# Mutating a minibinder against pseudouridine synthase

The target is a pseudouridine synthase from Gammaproteobacteria.

Target sequence: MSLDILHIDDDLVVVNKPSGLLVHRTDLAKHEQDAVVQRLNEQLGRWVYPVHRLDRATSGVLVMALKDDVARHLGGQFMERSTGKNYLAIVRGHTASDGVIDYPLAKLNEEKGRARFKIEGTEKEAISHFQTLESFQIPVPVSRYEQMRLSLVSVEPEQGRTHQIRRHFKHIFHPLLGDTRYGCRHHNQAMRDHWSQDLRLMLHAEQLSFTHPVNQQRIAVSAPMPDDMSALLDSLRTQTFN

Starting binder sequence: RRRAIRPRYRNIEEFLRWFEDAADDDDDDESREAIEAIAEDAIRHFASLGDDVEPIRRLLRRYLRR

The two are predicted to dock like this:
């Protein structure tokens, strides 16, 4: 199945990654043949070079290089944090109007059969800026509340630490809707019952900006909101009362 | 040890609602430290705006005795 191409030139391609698709397969997942790299190789008839990643469940803007020297240049920009990133998320509760989460994140150890274990002493700087775009209150009972509260937020992470946005929002007690690892199981279940059993992580990489490695122009590419996320927001708006 | 975690809630009532939800989710020492840090930052912020922060202080004292 072909990917939605947001931008392509001789040097690089930008796609709108669907939720649930890996960026590239690993040796351990050889039965998992379906990944962005594989689809693009087939769709474009040429090899693409990954330079950054999104979580499997995250949708949105992903850039791939079409040449090795372009890959090195783009990879360097991500390492040096000279890219701009904006995400949209739906989170539990009514978030503050804006905020900064400056909380270092440790590496995660998944080899011990527990998915969320921090490796002590491996903390690295992690800073996420957010702004609340819209708040919702709907007549869906959840936990001890007669009404469910959610917020749509814009998030700008300064780094790309593993699960950074998901972990930061858990840390401030506004976990992402549809997050099966860091989320609120009660809100996820209530929303599956009320809206869709296909609820997925409500996190979308909305915009990516970077310097084009060859012509040195600043590029900003936006991915439209996925249909499922848009449909959920429309439903929330219809049901929300003040 | 304290990090810069600065969610800027609109008013004290909104903050108190957050506090109750966070206290219900409290599941370890890291969570307790985060709640205390965020509440202390909120106290400083609202006090600088001239608001009466005693409702936050009372709730935080009750929480810390748990």
């Amino acid at each position: 199945m072909s990917l939605d191409i947001l931008h392509i030139d001789d040097d690089l391609v930008v796609v709108n990654k669907p939720s649930g698709l890996l960026v590239h397969r690993t040796d351990l997942a050889k039965h998992e043949q379906d990944a962005v790299v594989q689809r693009l190789n087939e769709q474009l008839g040429r090899w693409v070079y990954p330079v950054h990643r999104l979580d499997r469940a995250t949708s949105g803007v992903l850039v791939m290089a079409l040449k090795d020297d372009v890959a090195r240049h783009l990879g360097g920009q991500f390492m040096e944090r000279s890219t701009g990133k904006n995400y949209l998320a739906i989170v539990r509760g009514h978030t503050a109007s804006d905020g900064v989460i400056d909380y270092p994140l440790a590496k995660l150890n998944e080899e011990k059969g527990r998915a969320r274990f921090k490796i002590e002493g491996t903390e690295k700087e992690a800073i996420s800026h957010f702004q609340t775009l819209e708040s919702f209150q709907i007549p869906v009972p959840v936990s001890r509340y007669e009404q469910m509260r959610l917020s749509l937020v814009s998030v700008e992470p300064e780094q790309g630490r593993t699960h950074q946005i998901r972990r930061h929002f858990k840390h401030i007690f506004h976990p992402l809707l549809g997050d099966t690892r860091y989320g609120c199981r009660h809100h996820n279940q209530a929303m599956r019952d009320h809206w869709s059993q296909d609820l997925r992580l409500m996190l979308h990489a909305e915009q990516l900006s970077f310097t084009h490695p060859v012509n040195q122009q600043r590029i900003a590419v936006s991915a439209p909101m996925p249909d499922d996320m848009s449909a959920l927001l429309d439903s929330l708006r219809t049901q929300t009362f003040n | 040890r304290r990090r810069a975690i600065r969610p800027r809630y609109r008013n004290i009532e909104e903050f108190l609602r957050w506090f109750e939800d966070a206290a219900d989710d409290d599941d370890d020492d890291e969570s307790r430290e985060a709640i205390e840090a965020i509440a202390e930052d909120a106290i400083r912020h609202f006090a600088s705006l001239g608001d009466d922060v005693e409702p936050i202080r009372r709730l935080l004292r009750r929480y810390l005795r748990r």

All structures and binding outcomes described here come from computational prediction, not from experiment.

## Step 1

What happens to the starting binder, our first parent, with isoleucine in place of Glu20 and threonine in place of Asp25?

Predicted affinity falls, so the parent stays. In the binder's first helix, Glu20 only grazes target Arg144, while Asp25 forms a salt bridge with target Arg92 and rests against Phe173. The mutant cannot be placed reliably, but losing that charge pair is a plausible cost.

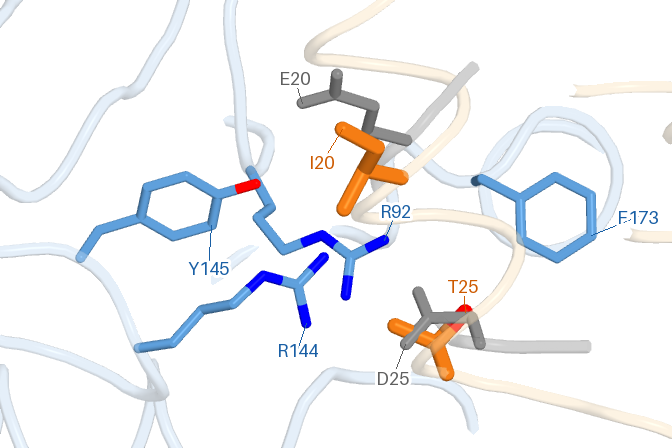
Threonine in place of Asp25 and isoleucine in place of Glu20, with old side chains gray, new ones orange, and target Arg92, Arg144, Tyr145 and Phe173 blue. Dashes in these pictures mark polar contacts in a single prediction; a bond that most other predictions lack is treated as absent in the text.

## Step 2

How does the binder fare with histidine in place of Trp18 and alanine in place of Asp24?

The pair is predicted to be very harmful and is dropped. From the first helix, Trp18 hydrogen-bonds to the backbone of target Ile172 and lies against His174, while Asp24 pairs with target Arg144. No dependable pose emerges. Histidine may be too small to stand in for tryptophan, though alanine also removes a charge.

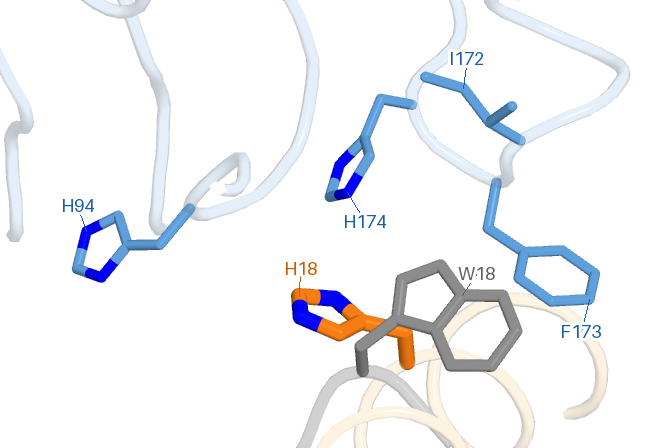
Histidine in place of Trp18, beside target His94, Ile172, Phe173 and His174.

## Step 3

What about leucine in place of Glu20 and threonine in place of Ala34?

Predicted affinity falls sharply, and neither is kept. Glu20 lies at the fringe of the interface, whereas Ala34, in the second helix, sits against target His171. The mutant's position is uncertain, and the old contacts do not explain so large a loss.

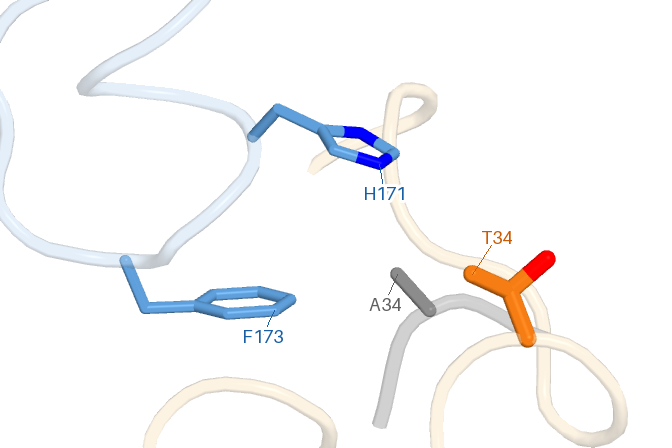
Threonine in place of Ala34, overlaid on the parent's pose near target His171 and Phe173.

## Step 4

What follows from glutamine in place of Arg6 and leucine in place of Glu14?

They are predicted to weaken binding, so the parent stands. Arg6, in the binder's strand, pairs backbone to backbone with target Val100, and Glu14 in the first helix just brushes target Thr95. Glutamine could make the same backbone bond, and without a trustworthy pose the cause stays unclear.

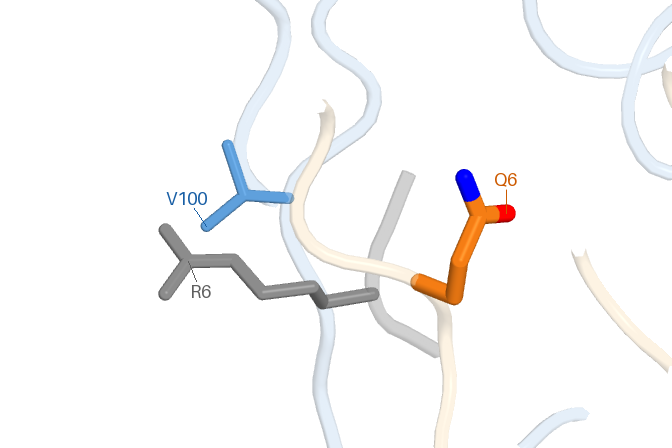
Glutamine in place of Arg6, next to target Val100.

## Step 5

What do histidine in place of Arg8 and serine in place of Tyr9 do?

Modelled binding becomes much weaker, and both are discarded. Arg8 ties the strand to the backbone of target Ser97 and Asp98. In the following loop, Tyr9 touches target Ala96 and hydrogen-bonds to His174. Serine is probably too short to span those partners, but the mutant has no clear placement and either mutation could be responsible.

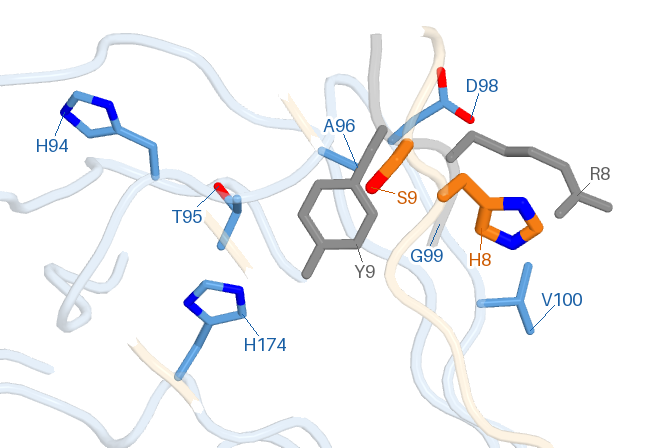
Histidine in place of Arg8 and serine in place of Tyr9, among target Ala96, Asp98, Val100 and His174.

## Step 6

What comes of arginine in place of Ala4 and threonine in place of Ala34?

Predicted affinity rises greatly, and this becomes the parent. On the strand, Arg4 keeps alanine's backbone bond and packing with target Asp102 and adds a salt bridge to it. Thr34 still sits against target His171 and now hydrogen-bonds to it. Elsewhere, binder Ile5 meets target Tyr103, and binder Arg10 engages target Ser97 and the Thr95 backbone.

Each mutation adds a polar interaction while preserving existing contacts, which may explain the gain. Neither is tested alone, and Thr34 also appears in the losing pair of step 3, so its companion mutation matters.

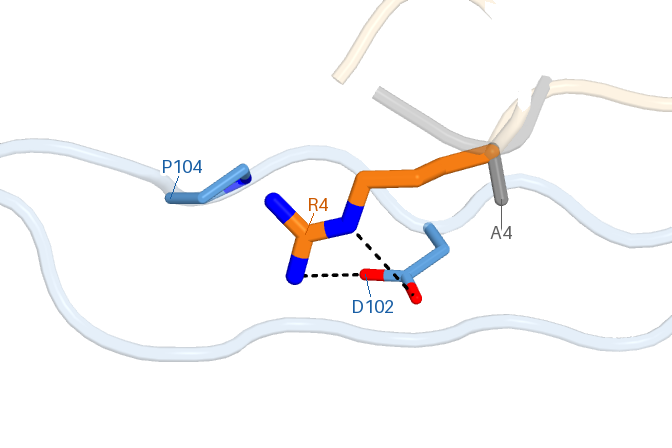
Arginine in place of Ala4, with target Asp102 and Pro104.

## Step 7

How does this parent respond to leucine in place of Tyr9 and serine in place of Thr34?

The combination is predicted to weaken binding severely and is set aside. Leucine lacks the hydroxyl that Tyr9 offers target His174. Serine keeps a hydroxyl but loses the methyl group that may help Thr34 fit against target His171. Both explanations are tentative, since the mutant finds no convincing pose.

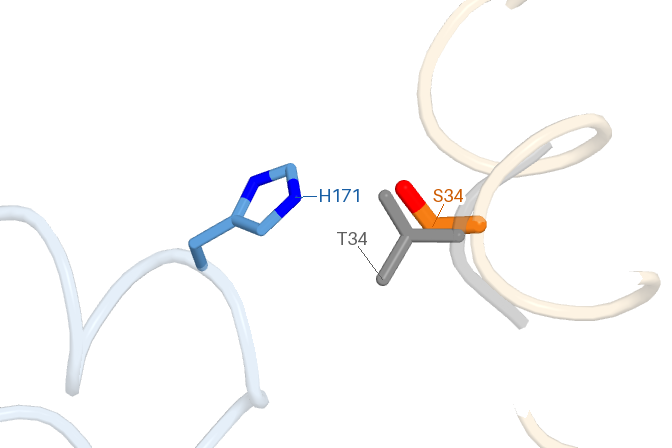
Serine in place of Thr34, superimposed on the parent's pose beside target His171.

## Step 8

What is the effect of proline in place of Arg3 and glutamate in place of Asp25?

The pair is predicted to be helpful and is carried forward. Arg3, just before the strand, has no lasting target contact, whereas Pro3 lies against target Tyr103. Glu25 retains the salt bridge to target Arg92 and the contact with Phe173. Binder Ile5 also gains target Ile101, while binder Ser31 leaves Phe173. Proline rings often sit well on aromatic ones, though glutamate's extra reach could contribute too.

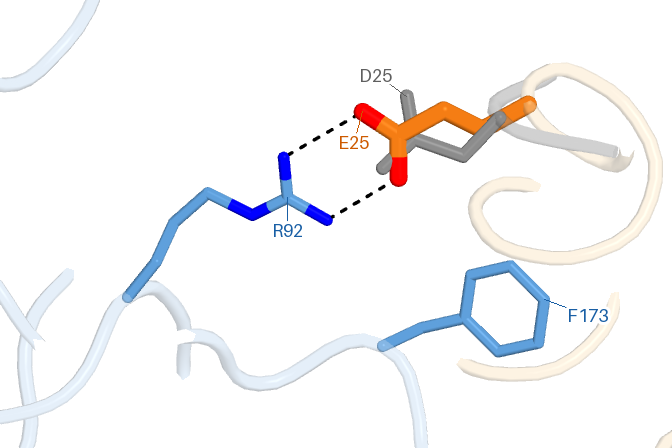
Glutamate in place of Asp25, with target Arg92 and Phe173.

## Step 9

What changes with alanine in place of Asp24 and phenylalanine in place of Asp41?

Predicted affinity rises, and both join the parent. Ala24 gives up the salt bridge to target Arg144 and hardly reaches it. Position 41, in the second helix, has no consistent target contact before or after. Binder Arg8 gains a salt bridge with target Asp98, but contacts at the mutated positions do not explain the improvement.

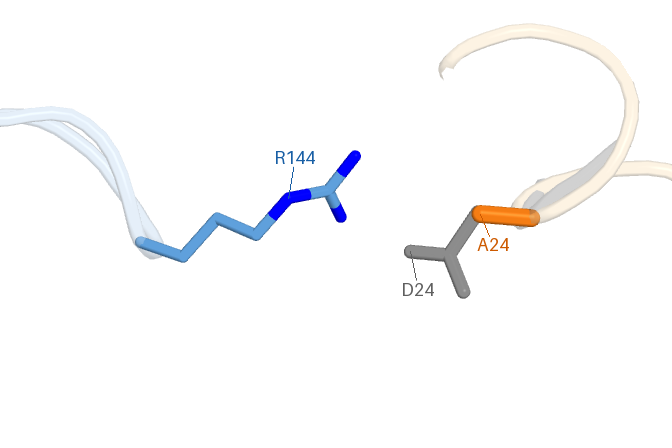
Alanine in place of Asp24, near target Arg144.

## Step 10

What if the binder has glutamate in place of Tyr9 and histidine in place of Trp18?

Computed affinity drops steeply, leaving the parent unchanged. Tyr9 and Trp18 both contact target His174, and they reach target Ala96 and the Ile172 backbone respectively. Replacing both large rings may dismantle this patch, although the mutant's placement is too uncertain to show it.

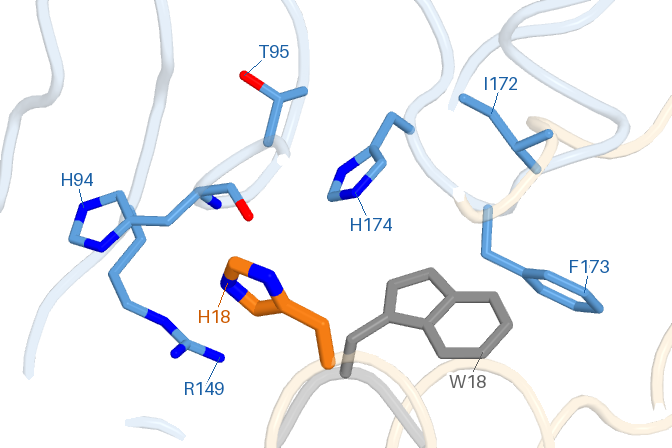
Histidine in place of Trp18, laid onto the parent's pose near target His94, Ile172, Phe173 and His174.

## Step 11

And glutamate in place of Arg6, together with histidine in place of Trp18?

This is predicted to be very harmful and is not kept. Glu6 preserves the backbone bond to target Val100 but loses arginine's packing there. His18 touches target Phe173 and His174 and hydrogen-bonds to the latter, yet the bond to the Ile172 backbone is gone. Binder Ile5 also loses target Ile101 and Tyr103. The new contacts apparently cannot make up for these losses.

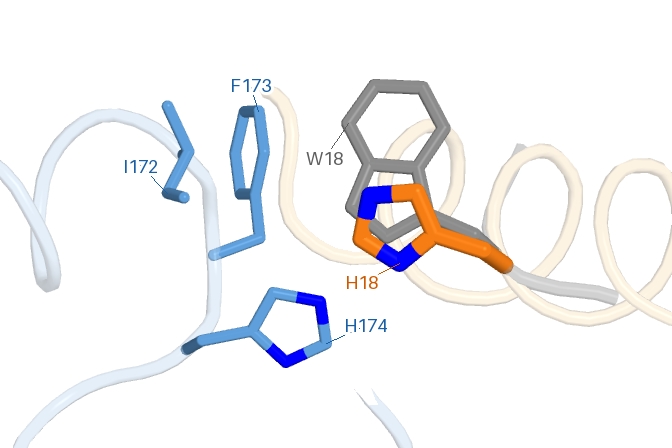
Histidine in place of Trp18, with target Ile172, Phe173 and His174.

## Step 12

What results from glutamate in place of both Tyr9 and Arg10?

Predicted affinity falls a long way, and the parent is retained. These loop residues hold target Ala96 and His174 through Tyr9, and target Thr95 and Ser97 through Arg10. No reliable complex is obtained. The mutations remove an aromatic ring and may bring unwelcome negative charge near target Asp98.

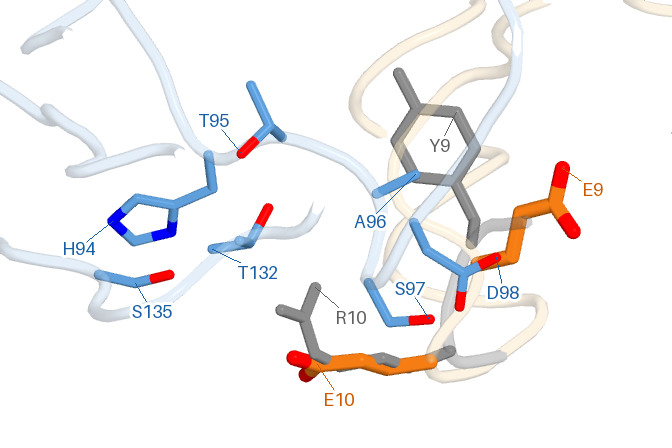
Glutamates in place of Tyr9 and Arg10, overlaid on the parent's pose by target Thr95, Ala96, Ser97 and Asp98.

## Step 13

How do tryptophan in place of Arg8 and methionine in place of Glu25 compare with the parent?

They are predicted to weaken binding greatly and are dropped. Trp8 reaches target Ile172 but loses arginine's backbone bonds to Ser97 and Asp98, along with the Asp98 salt bridge. Met25 nestles against target Arg92, Phe173 and Pro175 without pairing charges. Binder Ile5 loses its hydrophobic contacts as well. The added packing seems a poor exchange for strand pairing and salt bridges.

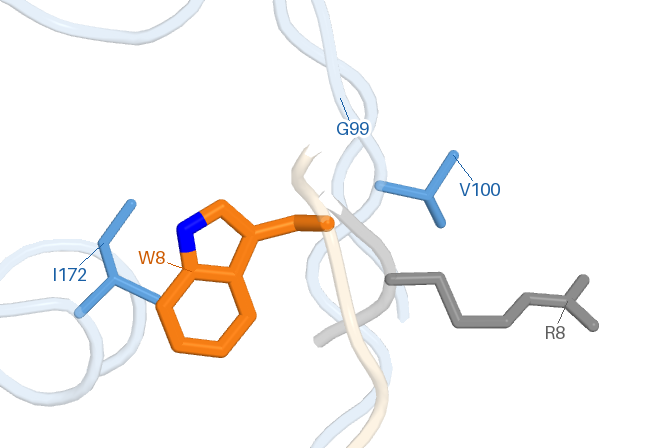
Tryptophan in place of Arg8, with the parent laid onto the new pose near target Gly99, Val100 and Ile172.

## Step 14

What happens with leucine in place of Glu25 and glutamate in place of Asp26?

Modelled affinity is far lower, so neither is adopted. Leu25 still touches target Phe173 but cannot form the salt bridge to Arg92. Loop position 26 only skims Phe173 with either acid. The lost charge at position 25 is therefore the likelier cause, though it is not isolated.

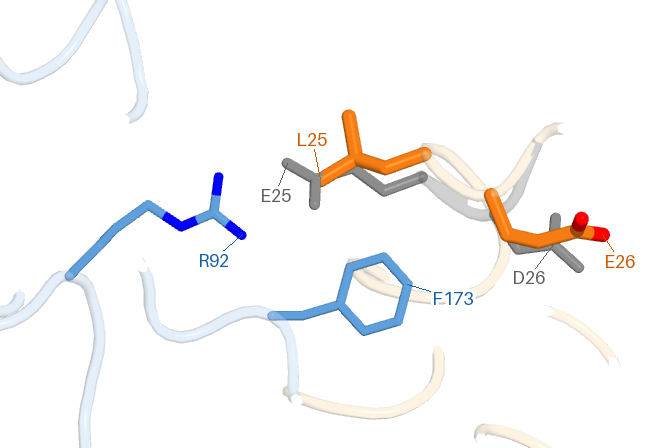
Leucine in place of Glu25 and glutamate in place of Asp26, beside target Arg92 and Phe173.

## Step 15

What do histidine in place of Pro7 and tyrosine in place of Thr34 bring?

They are predicted to be strongly harmful, and the parent stays. On the strand, Pro7 makes only glancing contacts, while His7 presses against target Gly99, Phe130 and Ile172 and bonds to the Val100 backbone. Tyr34 touches target His171 without threonine's hydrogen bond. Meanwhile, binder Arg4 loses its backbone bond and packing with target Asp102, suggesting that the added bulk displaces part of the strand.

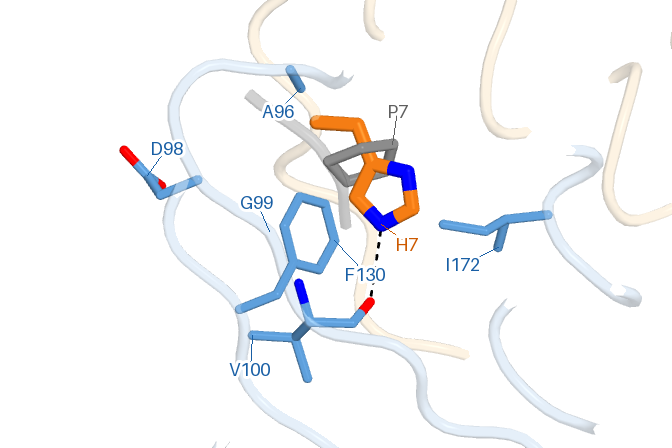
Histidine in place of Pro7, among target Gly99, Val100, Phe130 and Ile172.

## Step 16

What about alanine back in place of Arg4, with threonine in place of Glu25?

Predicted affinity falls, and the pair is discarded. Ala4 keeps only the backbone bond to target Asp102, and Thr25 scarcely reaches target Arg92 or Phe173. Binder Ile5 loses target Tyr103, and binder Asp21 loses a salt bridge to target Arg144. Either shortened side chain could account for the decline.

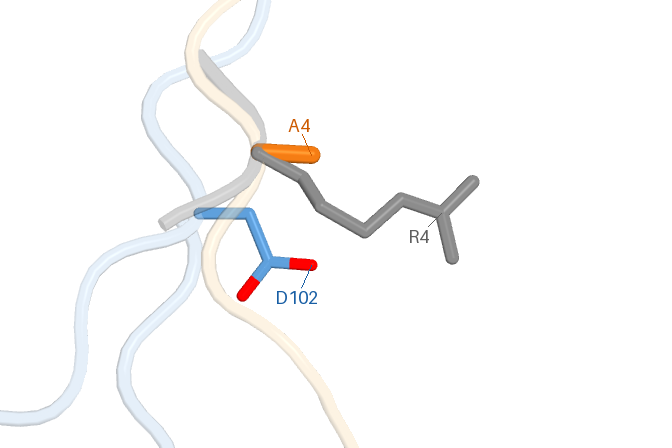
Alanine in place of Arg4, next to target Asp102.

## Step 17

How does the binder do with tyrosine in place of Arg4 and serine in place of Glu25?

The mutations are predicted to weaken binding and are not retained. Tyr4 preserves the backbone bond and packing with target Asp102. Ser25 touches target Phe173 but forfeits the Arg92 salt bridge, and binder Arg6 stops leaning on target Val100. This again fits a preference for an acid at position 25, though removing Arg4's charge may also count.

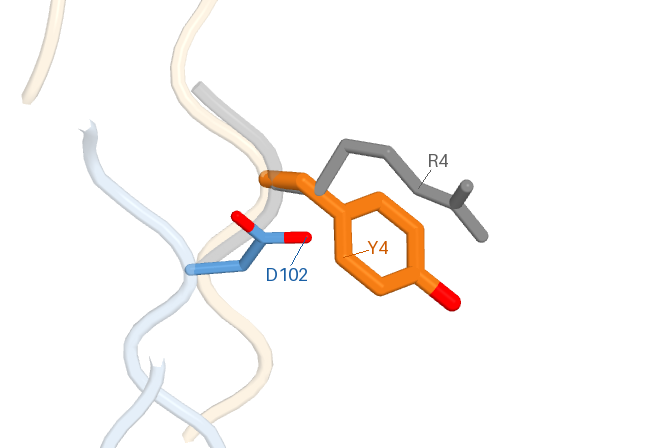
Tyrosine in place of Arg4, next to target Asp102.

## The resulting design

The best design is the parent made in step 9, carrying Pro3, Arg4, Ala24, Glu25, Thr34 and Phe41. It is predicted to bind far more strongly than the start, and its interface is modelled with confidence.

Final sequence: RRPRIRPRYRNIEEFLRWFEDAAAEDDDDESRETIEAIAEFAIRHFASLGDDVEPIRRLLRRYLRR

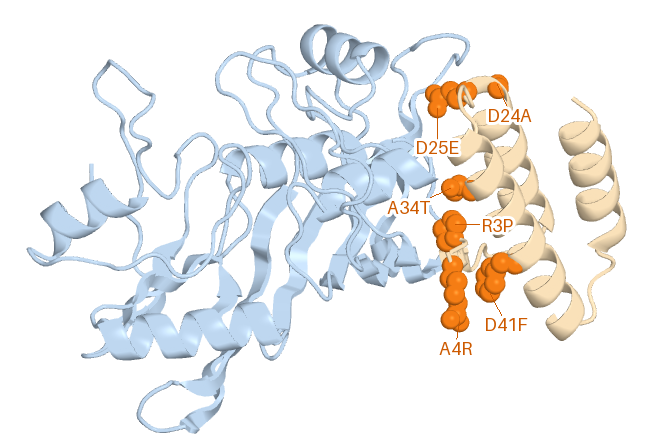
The whole final complex, with the target pale blue, the binder pale orange and the side chains that differ from the start as orange spheres.

## What this target wants from a binder

The predictions favor a binder strand whose positions 4, 6 and 8 pair with the backbone of target Asp102, Val100, Asp98 and Ser97. Arginines suit these positions, probably because they offer both packing and positive charge beside the target's aspartates. Binder Pro3 and Ile5 supply nonpolar contact around target Tyr103, and binder Arg10 reaches target Thr95 and Ser97.

Around target residues 171 to 174, they favor the large, hydrogen-bonding aromatics Tyr9 and Trp18, a compact threonine at 34, and nonpolar Ala22 and Ile35 against target Phe173. Position 25 appears to need an acid facing target Arg92, since every mutant lacking it loses predicted affinity. The acid at 24 seems dispensable, perhaps because binder Asp21 can pair with target Arg144.

The predictions argue against shrinking the aromatics at 9 and 18, neutralizing position 25, or placing bulky rings at 7 or 8, where new contacts can cost backbone pairing. Because all mutations come in pairs, each single-position preference remains an inference.